The target was the acyl-CoA dehydrogenase C-terminal domain-containing protein from Acinetobacter baumannii.

Target sequence: QSNEVLKPYLEKLAELKQQWLSLTKSIADKAKHSPEEIGAASVDYLYFSSYVVFAYLCARMAQVAHEKLESGTQEEAFYKAKLTTAKFFYQKLLHRTQSHAASIESGAESVMELDQDAFAF

Starting binder sequence: DDDFDDDVEELLEILDIQVEFFTILLERYAKNGDGDDPDNKRKVRIIENDIAQISLLKDALKKIDEEES

Co-folded model of the target and the binder:
Amino acid sequence: QSNEVLKPYLEKLAELKQQWLSLTKSIADKAKHSPEEIGAASVDYLYFSSYVVFAYLCARMAQVAHEKLESGTQEEAFYKAKLTTAKFFYQKLLHRTQSHAASIESGAESVMELDQDAFAF
Amino acid sequence: DDDFDDDVEELLEILDIQVEFFTILLERYAKNGDGDDPDNKRKVRIIENDIAQISLLKDALKKIDEEES
């Protein structure tokens, strides 16, 4: 059925949304003690957030493409490419969220130490 | 029936929190730091671009939400 095409995307999206909420709360809690925690996490947090939004958009795109192909469209190649794009995103790109999450969870310690010591070789 | 019920609102709420975080950073480097320091100016520009990227993500989500109604 149509839900079988979307089911793995929806399951992964739900997982990432919960992770995103958890990371957001972690940053907020750390920022209460040290605002530098926002800076240390900021780039990776932006990337993680972007991947979650793109995952949502890709899942919606896949839903539309699947419905169009089932109902019969003159633009089969266009909608098949959309399905391939969503599959590629979920299978190949979305794993990057785990690297960003790990960087967010590491906190500000090494960044602050580098700035203070001004290490140069 | 829409399997994506409430997802847009939830995503927008989290993005708004992210904007709040970046605004705190922006104020730190724009108001409380050395305004003439080139490193602070670079950080301010980067943060402004990051907030603009968040706006683009929000616009994309709102466009899909509008198409559903």
């Amino acid at each position: 059925q149509s839900n079988e095409v979307l089911k793995p995307y929806l399951e992964k999206l739900a997982e990432l949304k919960q992770q995103w909420l958890s990371l957001t709360k972690s940053i907020a809690d750390k920022a209460k003690h040290s605002p530098e925690e926002i800076g240390a996490a900021s780039v990776d947090y932006l990337y993680f957030s972007s991947y979650v939004v793109f995952a949502y958009l890709c899942a919606r795109m896949a839903q539309v493409a699947h419905e169009k192909l089932e109902s019969g469209t003159q633009e089969e190649a266009f909608y098949k490419a959309k399905l391939t794009t969503a599959k590629f995103f979920y299978q190949k790109l979305l794993h990057r969220t785990q690297s960003h999450a790990a960087s967010i969870e590491s906190g500000a310690e090494s960044v602050m130490e580098l700035d203070q010591d001004a290490f140069a070789f | 029936d829409d399997d994506f019920d409430d997802d847009v609102e939830e995503l927008l709420e989290i993005l708004d929190i992210q904007v709040e975080f970046f605004t705190i950073l922006l104020e730190r480097y724009a108001k409380n730091g050395d305004g003439d320091d080139p490193d602070n100016k670079r950080k301010v520009r980067i943060i402004e671009n990051d907030i603009a990227q968040i706006s683009l993500l929000k616009d994309a989500l709102k466009k899909i939400d509008e198409e559903e109604s």

All structures and binding outcomes described here were computed, and none was measured in an assay.

## Candidate 1: F4V

The binder mutation F4V gave a poorer predicted binder. In the parent sequence, F4 sat in the N-terminal loop and lay against target L10, Y56, A59, R60 and Q63. With valine, the binder could not be placed reliably, so its contacts were unknown. A small branched side chain probably could not span the surface that the ring had covered.

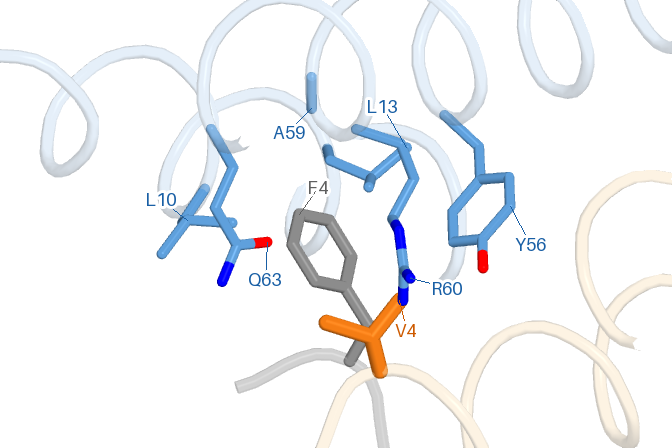
F4V near target L10, Y56, A59, R60 and Q63, with the old side chain gray, the new one orange and target residues blue. Here and below, any dashes link polar atoms that lie close in one sampled model; a bond that most other predictions lack is treated as absent in the text.

## Candidate 2: F4S

F4S, at the same loop position, was predicted to be harmful. Again no dependable binding arrangement emerged. Serine is small and polar, whereas valine is hydrophobic, so the two results together suggested that the patch around target L10 and Y56 needed bulk as well as nonpolar character.

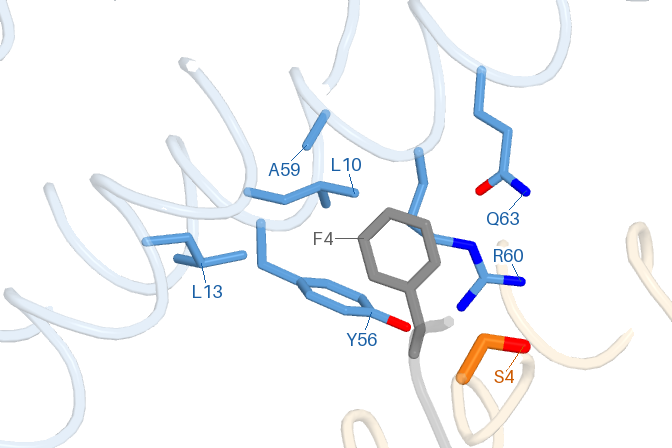
F4S beside target L10, L13, Y56, A59, R60 and Q63.

## Candidate 3: E10D

E10D, in the binder's first helix, left predicted binding about the same. E10 had formed a salt bridge with target K17, and aspartate kept it while also resting against the lysine. Either acid apparently reached this charge. The mutation was not carried forward.

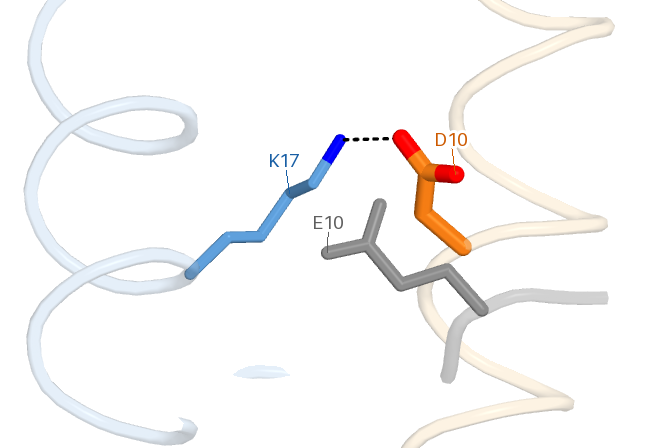
E10D next to target K17.

## Candidate 4: L61E and E68D

With L61E and E68D in the second helix, the modelled interface deteriorated. Binder L61 had touched target V53 and Y56, while E68 had leaned on target R60 and formed a salt bridge with it. The variant's placement was uncertain. A charge on a nonpolar patch could have been costly, as could a shorter reach toward the arginine, but the effects were not separated.

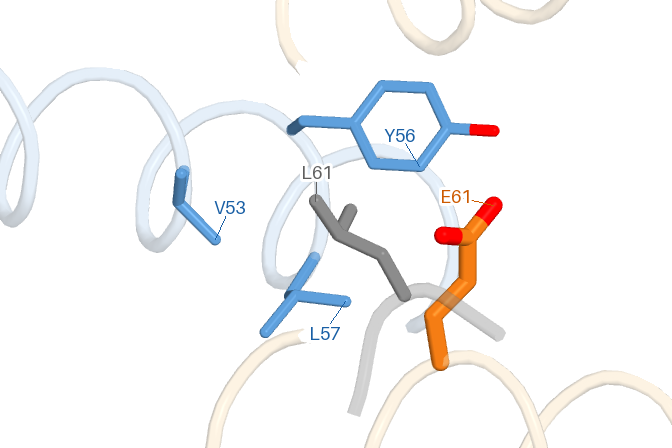
L61E near target V53, Y56 and L57, with the variant laid onto the earlier design's pose.

## Candidate 5: Q18V

Q18V, midway along the first helix, was a predicted loss. The glutamine had contacted target Y45 and L46 and hydrogen-bonded to S49. The valine variant had no trustworthy modelled position on the target. Its side chain cannot hydrogen-bond, which may have left target S49 without a partner.

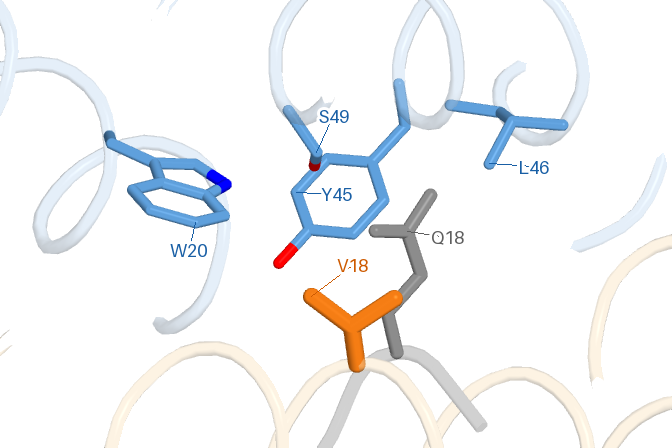
Q18V among target W20, Y45, L46 and S49.

## Candidate 6: Q18E

Q18E produced a far better predicted binder. Glutamate kept the contact with target Y45 and the hydrogen bond to S49, though it no longer touched L46. Elsewhere, the backbone of binder F4 gained a hydrogen bond to target Y56. A carboxylate can accept a stronger hydrogen bond from a hydroxyl than an amide can, which may have contributed, but the contacts hardly explained so large a change. This candidate became the parent sequence.

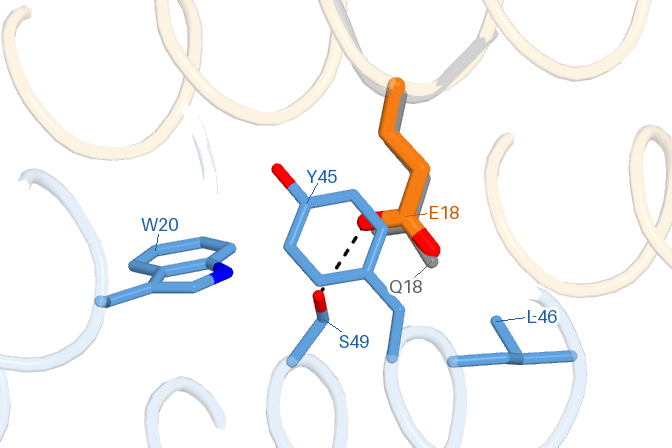
Q18E with target W20, Y45, L46 and S49.

## Candidate 7: Q53F

Q53F, in the second helix, was predicted to be helpful. The glutamine had only grazed target L46, whereas phenylalanine settled against both L46 and S50. The ring probably covered the leucine's nonpolar surface more fully. The gain came although binder F4 lost its backbone hydrogen bond to target Y56, and binder I14 and L57 lost touch with target L21 and S50, respectively. Q53F joined the parent sequence.

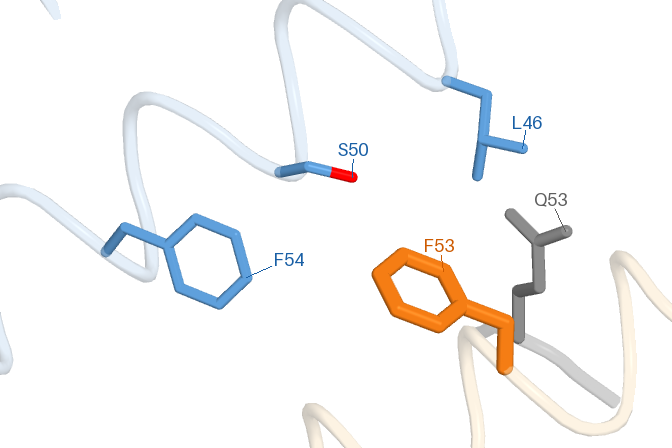
Q53F alongside target L46, S50 and F54.

## Candidate 8: I17L

The first-helix mutation I17L made a poorer predicted binder. Both side chains rested on target T24, and binder L57 regained its contact with target S50, so the contacts did not account for the loss. Isoleucine branches closer to the backbone than leucine, and that shape may have fitted better here.

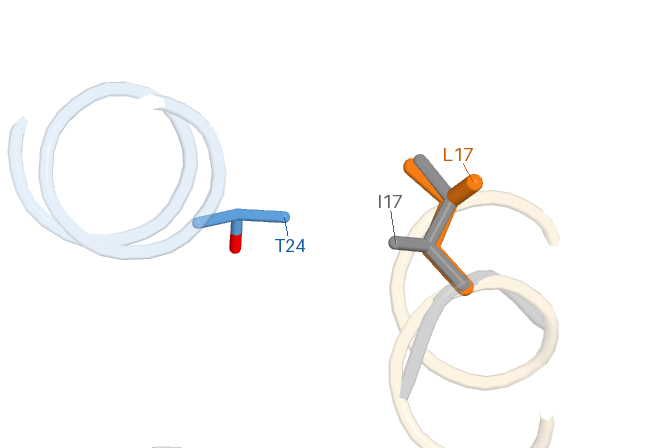
I17L beside target T24.

## Candidate 9: I14Y and D50L

Combining I14Y in the first helix with D50L in the second caused a large predicted loss. Tyrosine kept the isoleucine's contact with target W20 and added L21, while leucine lay on target L46 as the aspartate had. Binder L57 picked up target S50, and binder I64 lost target R60. These shifts did not explain the size of the loss. Crowding by the tyrosine was possible, but neither mutation was tested alone.

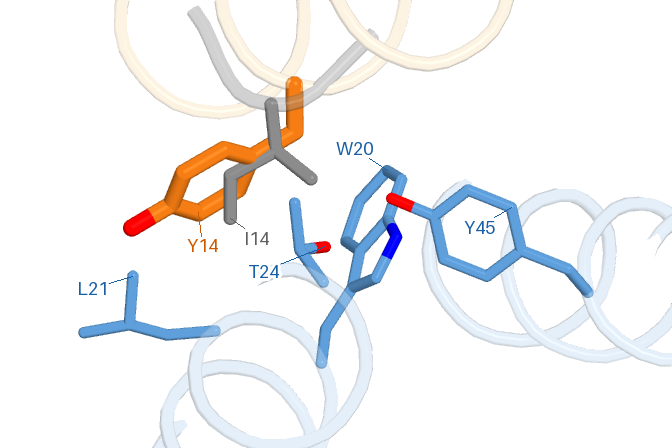
I14Y near target W20, L21, T24 and Y45.

## Candidate 10: I64D and E68H

With I64D and E68H, near the end of the second helix, the modelled interface improved. Binder I64 had lain against target L57 and R60. Aspartate kept both contacts, formed a salt bridge with R60, and touched and hydrogen-bonded to target Y56. Histidine gave up the salt bridge from E68 to R60, but hydrogen-bonded to that arginine, stayed against it and reached target V64.

The acidic partner for R60 had thus moved about one helical turn, to a place where it could also meet the tyrosine. That may have explained the gain, though neither mutation could be credited separately. Both entered the parent sequence.

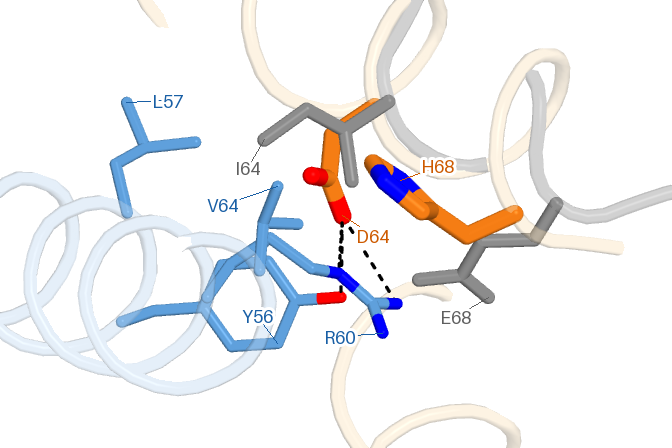
I64D and E68H with target Y56, L57, R60 and V64.

## Candidate 11: D3P and I46T

D3P in the loop and I46T in the second helix together yielded a predicted gain. Binder D3 had no stable target contact in the parent sequence, but proline nestled against target L10 and Q63. Neighbouring F4 added target L13, while binder D64 stopped packing against R60 but kept its salt bridge. Binder position 46 made no lasting target contact with either side chain.

Proline may have stiffened the loop and supplied nonpolar surface, although an indirect effect of I46T could not be excluded. Both mutations were carried forward.

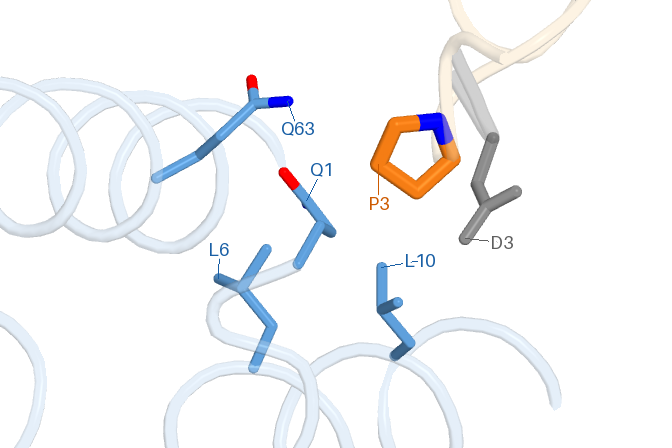
D3P near target Q1, L6, L10 and Q63.

## Candidate 12: D5N

D5N was predicted to be harmless, but offered no gain. Neither side chain at this binder loop position engaged the target consistently, which probably explained why removing the charge mattered little. The parent sequence kept D5.

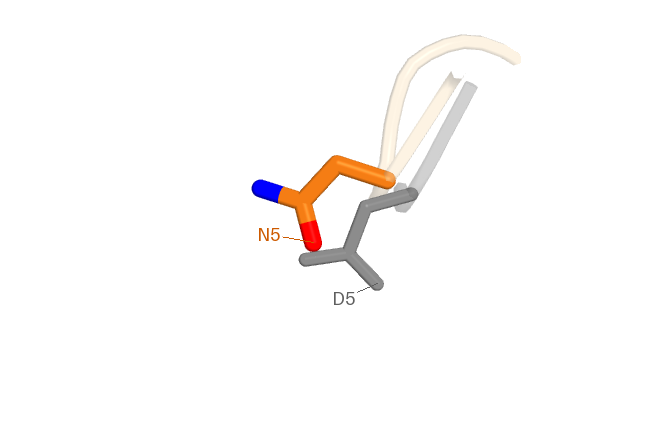
D5N, with no target residue close enough to draw.

## Candidate 13: F4L and I17E

The pair F4L and I17E gave a poorer predicted binder. Leucine retained target L10, Y56, A59 and R60 but lost L13 and Q63. Glutamate touched target T24 as isoleucine had. New contacts, a hydrogen bond from binder D2 to target Q63 and binder L57 against target S50, did not compensate. The reduced coverage fitted the earlier losses at position 4, but position 17 had also been sensitive, so either mutation could have been responsible.

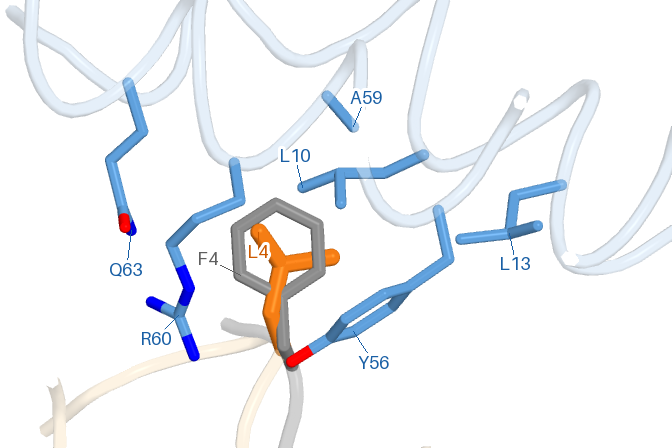
F4L beside target L10, L13, Y56, A59, R60 and Q63.

## Candidate 14: K43A

K43A, in the second helix, made little difference to predicted binding. Neither lysine nor alanine had a persistent partner on the target, so the long, charged side chain seemed dispensable for the interface. The mutation was not kept.

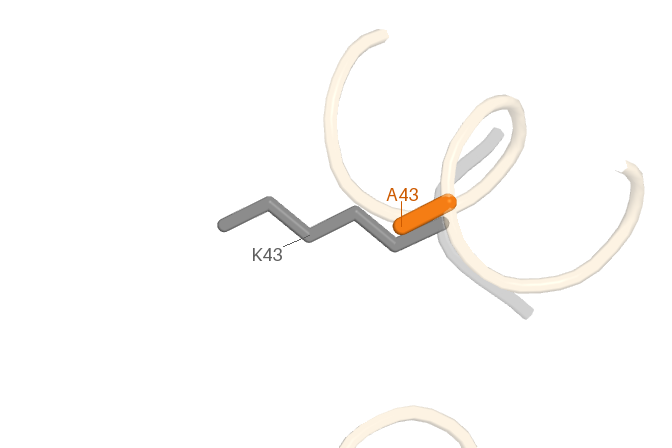
K43A, with no target residue near enough to show.

## Candidate 15: E18N

E18N was predicted to be harmful. Like glutamate, asparagine touched target Y45 and hydrogen-bonded to S49. Binder L15, F22 and L57 even gained contacts with target V53, L46 and S50, respectively. The contacts therefore did not explain the loss. Since glutamate had also outperformed glutamine, its charge may have mattered beyond the mere presence of a hydrogen bond.

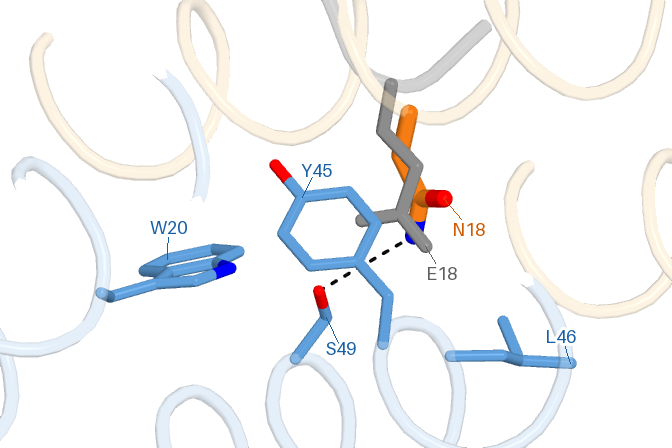
E18N among target W20, Y45, L46 and S49.

## Candidate 16: L15I

With L15I in the first helix, the modelled interface was about as good as before. Both residues lay against target W20, and binder I14 gained a contact with target T24. The tryptophan's broad face seemed to accept either shape at position 15. The parent sequence was unchanged.

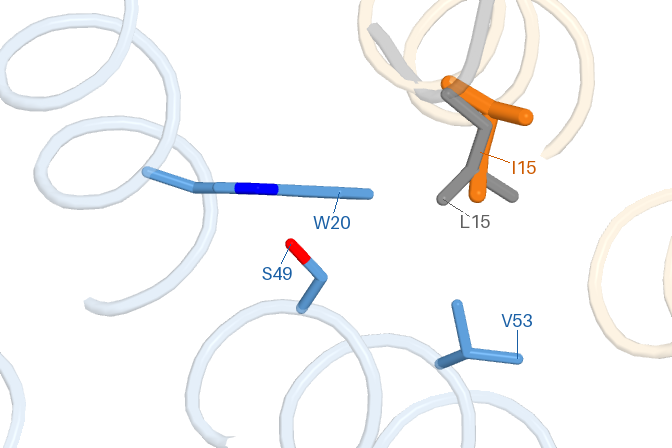
L15I with target W20, S49 and V53.

## Final design and target preferences

The best design was candidate 11, which carried D3P, Q18E, I46T, Q53F, I64D and E68H. It was a far better predicted binder than the starting sequence, and its interface was modelled with confidence.

Final binder sequence: DDPFDDDVEELLEILDIEVEFFTILLERYAKNGDGDDPDNKRKVRTIENDIAFISLLKDALKKDDEEHS

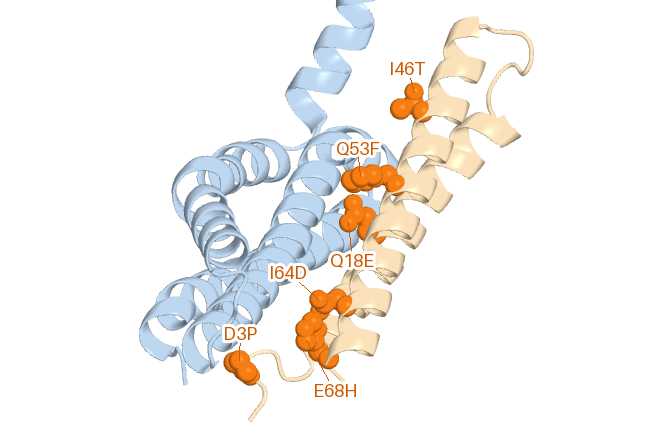
The final complex, with the target pale blue, the binder pale orange and side chains that differ from the start as orange spheres.

The predictions favored a large aromatic residue at binder position 4, covering the target patch around L10, L13 and Y56. They favored glutamate at position 18, facing target Y45 and S49, and phenylalanine at 53, over target L46 and S50. Aspartate at 64 with histidine at 68 suited the area around target Y56 and R60. Proline at 3, against target L10 and Q63, was favored in combination with threonine at 46.

Nonpolar binder residues made up much of the remaining modelled interface. L11, I14 and L15 met target W20, I17 met target T24, and L57 and L61 met target V53. Binder F21, I24 and L25 gathered around target I38, though they were never varied. Binder D7 and E10 paired with target K17, and binder R28 with target E36. Position 10 tolerated either acid, and position 15 either leucine or isoleucine.

The predictions argued against small side chains at binder position 4, valine or either amide at 18, and leucine at 17. They also disfavored L61E with E68D, F4L with I17E, and especially I14Y with D50L, each tested only as a pair.